On the bacterial protein MmcQ, the binder covers a surface built mostly of loops, where tryptophans and other aromatic residues lie among positively charged side chains.

Target sequence: MNQREMLLTYAAGQYGTSPEYLWKNFPSYAVLRHNNMRAKWYALIANVPKMKLGLKEAGNVEIANFKCIPELIGALRQDKNILPAYHMNKEHWITVVLDNNFPDDELCRLMEESYRLTE

The binder is a helical minibinder of 94 residues.

Starting sequence: SEKEKELEADIEAAFIAFGLYVLFALEKSKNLSEEDKEIKAEFEELLSDPDKEKLKEYMEKFDIEQVAKYFEEVPEDFERAKKDKEKLMELLAQ

Here is the predicted structure of the unmutated complex.
Amino acid sequence: MNQREMLLTYAAGQYGTSPEYLWKNFPSYAVLRHNNMRAKWYALIANVPKMKLGLKEAGNVEIANFKCIPELIGALRQDKNILPAYHMNKEHWITVVLDNNFPDDELCRLMEESYRLTE
Amino acid sequence: SEKEKELEADIEAAFIAFGLYVLFALEKSKNLSEEDKEIKAEFEELLSDPDKEKLKEYMEKFDIEQVAKYFEEVPEDFERAKKDKEKLMELLAQ
Repeated sequence: MNQREMLLTYAAGQYGTSPEYLWKNFPSYAVLRHNNMRAKWYALIANVPKMKLGLKEAGNVEIANFKCIPELIGALRQDKNILPAYHMNKEHWITVVLDNNFPDDELCRLMEESYRLTE
Repeated sequence: SEKEKELEADIEAAFIAFGLYVLFALEKSKNLSEEDKEIKAEFEELLSDPDKEKLKEYMEKFDIEQVAKYFEEVPEDFERAKKDKEKLMELLAQ
């Protein structure tokens, strides 16, 4: 199971949420949002060109965006798999590369925190 | 205030939804005019660092019809983008 599927399965099991695909021409962009009245986004999972992330390699990579406590972002970005947020506010969000190098249990913890912060 | 923080969060969420419709339409095009390249650059900047005052200033002058031609193959996305823009403008007016 790739890390996209792991996160989607975790979200379905833990939060009862399914991904939403808002943009027809970018079908890899999956939005995870709350089932509450405010319906905030807590994660964005997408397949994006590595060059758009500032990586010099050719090709695409899977990413996940999570909201984080701003004070923790500097420390989190010490990990090579954690990048400045793509498409989102870099002061409140991070991007994690989903290439099986970042641990699955840590991904789930980041998503749990994002879920709490957006509730 | 807590109400002000909630409004700012709602503005950010509304802009992300709206802005990605515009950005994705422009990214699918291989032949952007210089004006449309500037629109793309503005949305890229705003999506990376959204701010209520910056958004209000830009959105007052942005006309979504300027990019309508890039939605020809996805007209339902254009209708959704217009709806999301209306929501964003309502929030920015508060």

Every structure and binding outcome here is predicted by computation, and none is measured. Each design makes substitutions in the best design so far, initially the starting binder, and is compared with it.

The first design is L20R+E76R. Binder L20, in helix 1, rests against target W23, while E76, in helix 5, forms a salt bridge with target K24. Computed binding goes down sharply, and no reliable binding mode emerges. Charge beside the tryptophan or repulsion from the lysine could each be responsible.

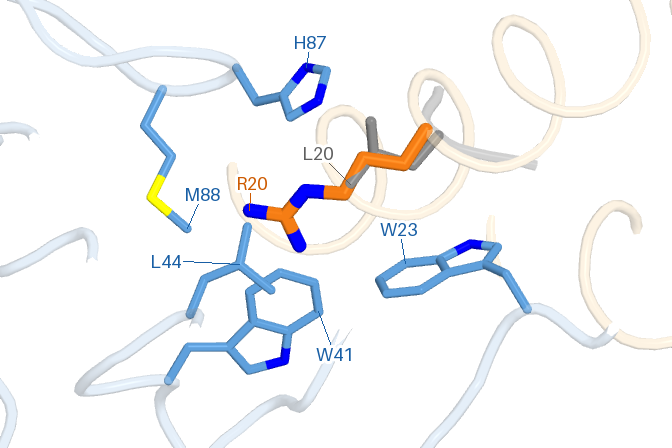
L20R overlaid on the earlier pose near target W23, W41 and H87, with the old side chain gray, the new orange and target residues blue. The close-ups each come from a single predicted structure, whose polar contacts are dashed; the text counts only contacts that most of the models share.

P50F replaces a binder loop proline that has no consistent target contact. The design underperforms badly in silico and cannot be placed with confidence. Contacts do not explain this; perhaps proline's rigid backbone shapes the loop.

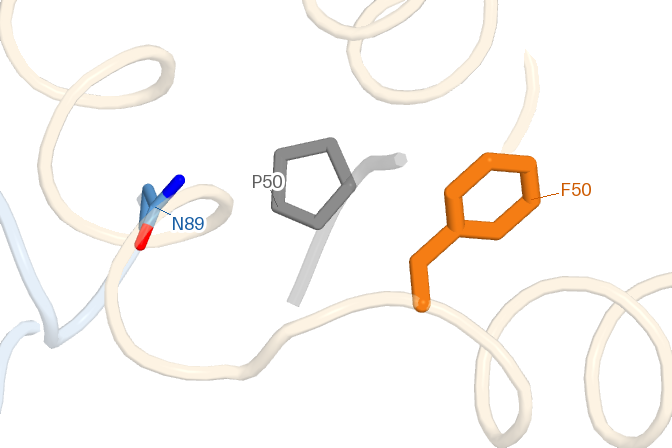
P50F overlaid on the earlier pose near target N89.

Binder K28, in helix 1, leans on target N25, and K28R keeps its charge. The substitution is computed to be strongly unfavorable, leaving the complex uncertain. Positive charge alone is apparently insufficient, and arginine's broader tip may fit poorly.

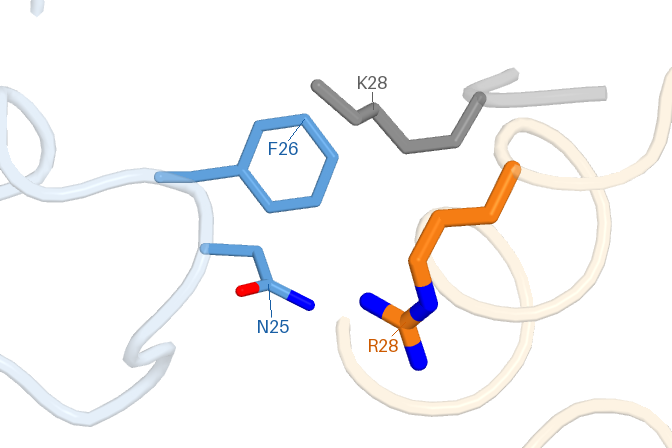
K28R beside target N25 and F26.

E27Y puts an aromatic ring where a helix 1 glutamate grazes target F26. Computed binding goes far down, with no dependable pose. So faint a contact explains little, though the negative charge may matter on this lysine-rich surface.

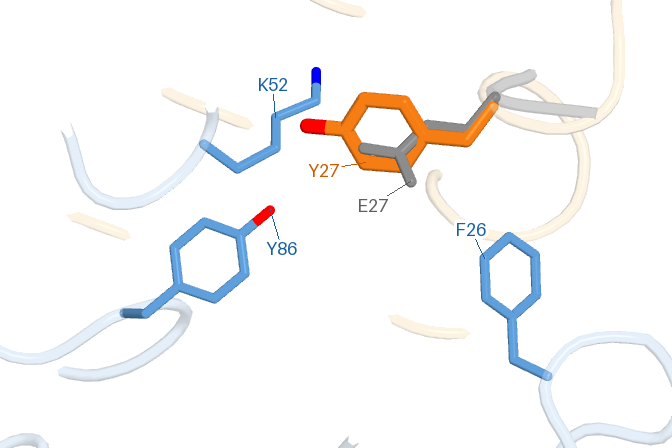
E27Y overlaid on the earlier pose near target F26, K52 and Y86.

K28Y returns to the binder lysine against target N25. It underperforms heavily in silico, and its placement is unresolved. Taken with K28R, this suggests that lysine's slender, flexible chain suits the site.

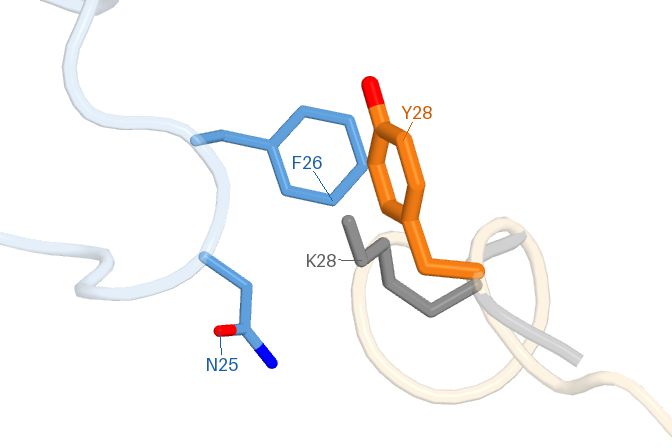
K28Y overlaid on the earlier pose near target N25 and F26.

In helix 2, L47D changes a leucine that only brushes target H87. This is computed to be unfavorable, and no trustworthy interface results. Aspartate is charged and a poor helix former, so it may disturb the binder's own packing.

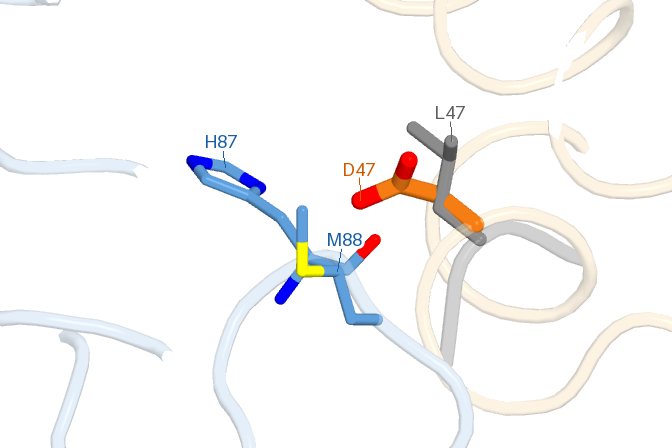
L47D overlaid on the earlier pose near target H87 and M88.

L20Y+E27I alters both the leucine on target W23 and the glutamate skimming target F26. Computed binding goes down steeply, without a clear docking arrangement. Tyrosine may crowd the tryptophan, or the lost charge may matter; the pair cannot separate these effects.

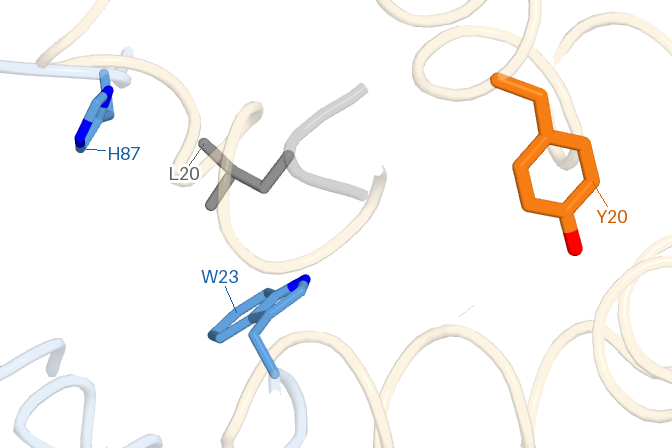
L20Y overlaid on the earlier pose near target W23 and H87.

E76Q+D77V neutralizes two helix 5 acids: E76 pairs with target K24, and D77 lightly touches target L22 and K24. The design underperforms in silico and lacks a reliable pose. Weaker attraction to that lysine is plausible, though neither substitution is isolated.

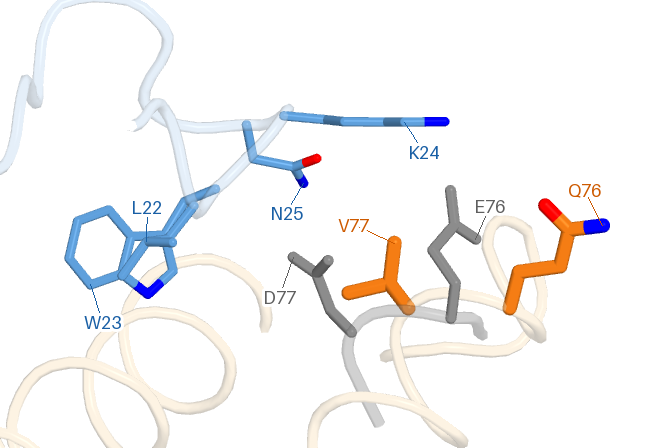
E76Q+D77V near target L22, W23, K24 and N25.

Next comes Y21E+E44L. Binder Y21 lies against target W23 and hydrogen-bonds to the backbone of target L22, while binder E44 forms a salt bridge with target K52. The pair is computed to be highly unfavorable, with no settled placement, perhaps because neither replacement can reproduce those interactions. The starting binder remains the best design so far.

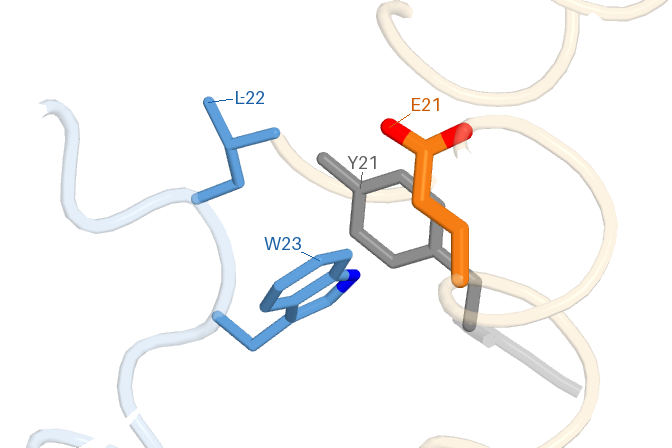
Y21E beside target L22 and W23.

A13Q lengthens a helix 1 alanine that makes no lasting target contact. It outperforms the start by a wide margin in silico and is carried forward. Glutamine reaches target K40 and W41 and hydrogen-bonds to the W41 backbone. It probably anchors the helix across a gap that alanine cannot span.

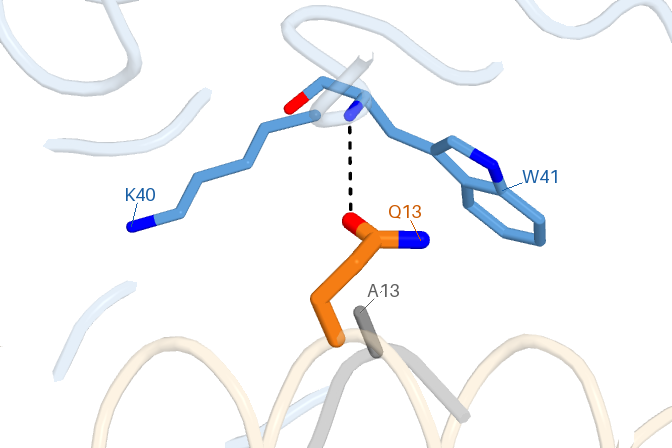
A13Q beside target K40 and W41.

A9E adds an acid where binder A9, in helix 1, just reaches target K40 and K67. Computed binding is essentially unchanged, so alanine stays. Glutamate forms salt bridges with both lysines, but the cost of taking charged groups out of water may cancel the gain.

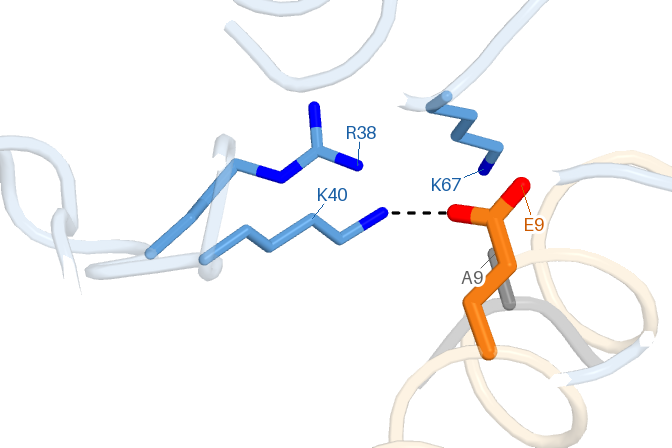
A9E near target R38, K40 and K67.

F24L trims a helix 1 phenylalanine nestled against target W23, F26, Y29 and H87. Computed binding goes up, and the best design so far becomes A13Q+F24L. Leucine keeps the first three contacts, while binder E12 loses a hydrogen bond to target N89. The smaller hydrophobic side chain may sit more comfortably among the rings.

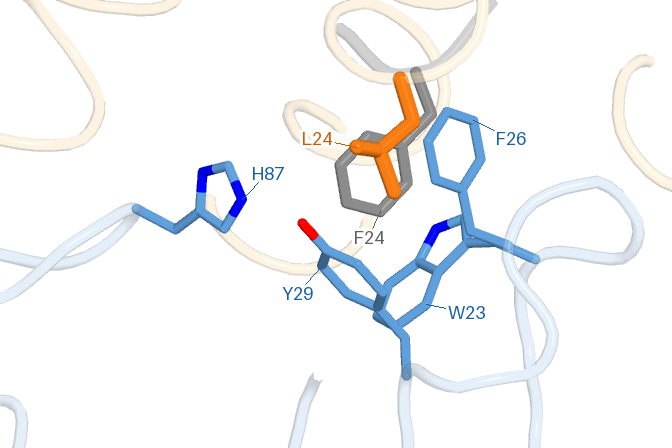
F24L among target W23, F26, Y29 and H87.

L24H+D77G replaces that leucine along with binder D77, which now touches target K24 and hydrogen-bonds to its backbone. The design underperforms severely in silico. The binder shifts: histidine leaves target W23 and Y29, keeps F26 and bonds to N25, while glycine holds no stable contact. Some contacts form elsewhere, but binder E12 loses target K67 and W93. Either a polar ring among the aromatics or a helix loosened by glycine could be the cause.

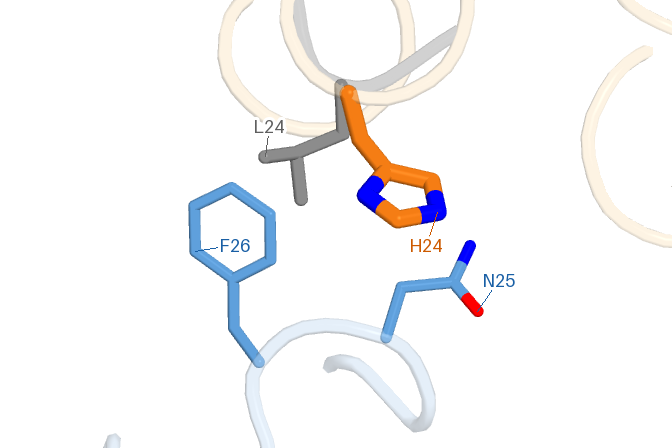
L24H near target N25 and F26, with the old binder overlaid on the new pose.

A9E is now made on A13Q+F24L, where the alanine grazes target K40. Computed binding stays about level, and the substitution is set aside. Both salt bridges appear again, and binder E12 regains target N89 but loses target K67. The two glutamates may compete for that lysine.

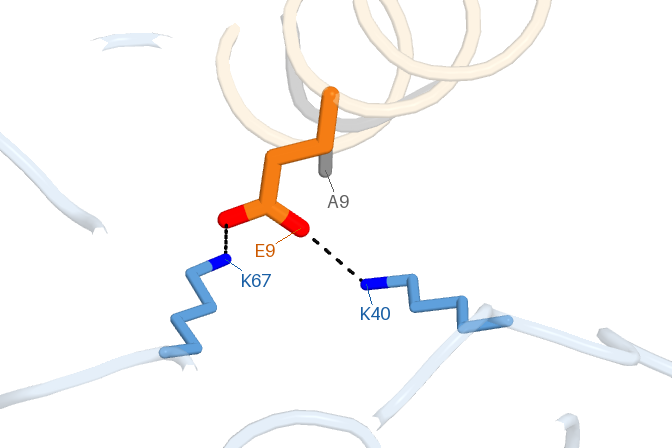
A9E beside target K40 and K67.

P50Q changes the binder's loop proline, which by now rests on target N89. It is computed to be very unfavorable, and the complex becomes uncertain. With both an aromatic and a polar replacement faring poorly, proline's backbone constraint looks like the important property.

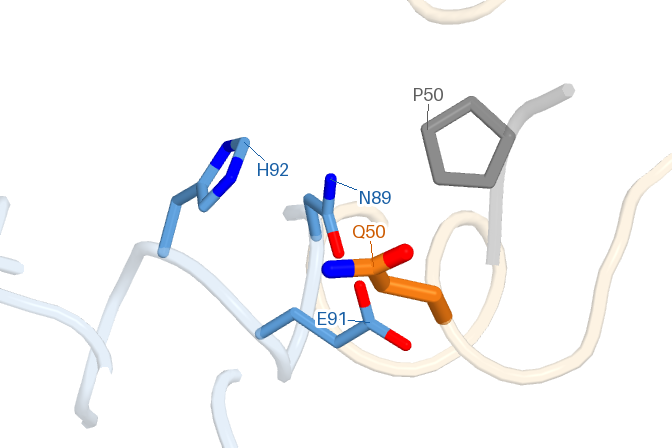
P50Q overlaid on the earlier pose near target N89, E91 and H92.

A9E+D77E changes the alanine brushing target K40 and the aspartate bonded to the target K24 backbone. The pair outperforms the best design so far in silico, and both are kept. Binder E77 preserves that bond and reaches target W23, while E9 only skims target K40 and K67. Binder E12 gains target N89 and H92 contacts and I16 gains target W93, although Y21 loses target L22 and Q13 loses a bond to target A39. Since A9E alone is neutral, the longer reach at position 77 probably helps, possibly in concert with it.

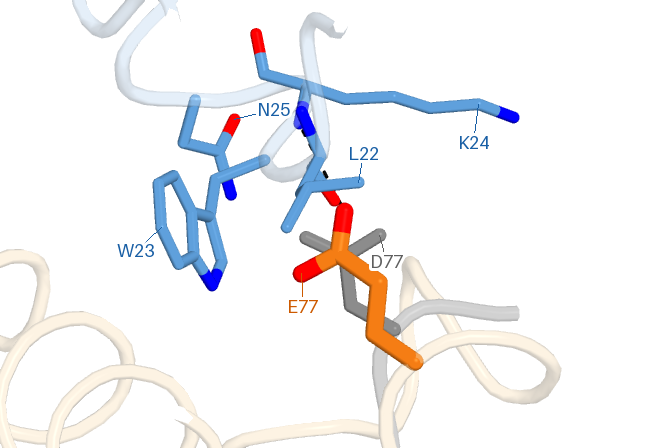
D77E near target L22, W23, K24 and N25.

Q13F+I16F places two rings on helix 1. Binder Q13 contacts target K40 and W41, and I16 sits against target W41, M88 and W93. Computed binding goes down a long way. F13 retains the packing but cannot bond to the W41 backbone, F16 loses W41, and binder E12 loses target K67 and H92. The missing bond and the added bulk may both contribute.

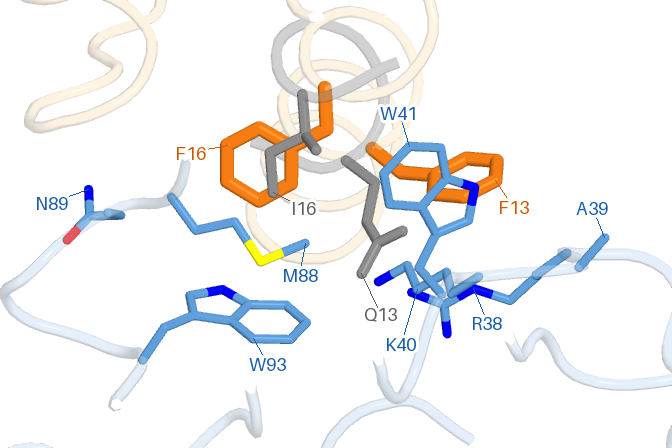
Q13F+I16F near target K40, W41, M88 and W93.

Q13I changes only the glutamine that touches target K40 and bonds to the W41 backbone. It underperforms greatly in silico, with no credible pose. Like alanine and phenylalanine, isoleucine has no side-chain hydrogen-bonding group, which supports the inference that glutamine's amide matters.

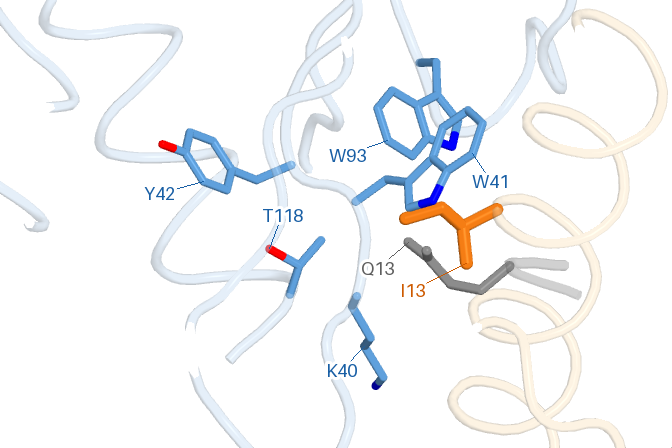
Q13I overlaid on the earlier pose near target K40, W41 and W93.

The best design overall is A9E+A13Q+F24L+D77E, which far outperforms the start in silico and has a confidently predicted interface.

Final sequence: SEKEKELEEDIEQAFIAFGLYVLLALEKSKNLSEEDKEIKAEFEELLSDPDKEKLKEYMEKFDIEQVAKYFEEVPEEFERAKKDKEKLMELLAQ

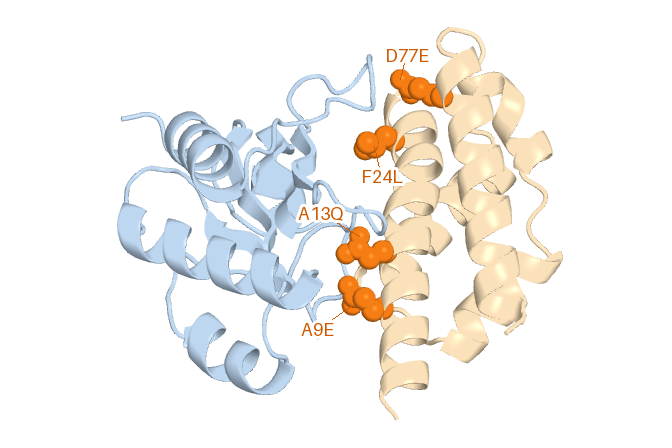
The final complex, with the target pale blue, the binder pale orange and side chains that differ from the start as orange spheres.

The predictions favor a binder whose helix 1 carries most of the interface. Position 13 wants glutamine, able to reach the backbone of target W41. Binder I16, L20, Y21 and L24 supply a largely hydrophobic face for target W23, F26, Y29, W41 and M88, with leucine preferred over phenylalanine at 24. Acids flank this face: binder E6 and D10 pair with target R38, E12 with target K67, and E27 with target K52, although extra salt bridges from position 9 bring no computed gain alone.

The predictions also favor keeping binder K28, L47 and P50, and placing at 77 a glutamate that spans target W23 and the K24 backbone. They argue against nonpolar residues at 13 and against removing the acid at 27. Less certainly, because those substitutions come in pairs, they discourage extra bulk at 16 or 20, charge or added polarity on the hydrophobic face, and loss of the acids facing target K24.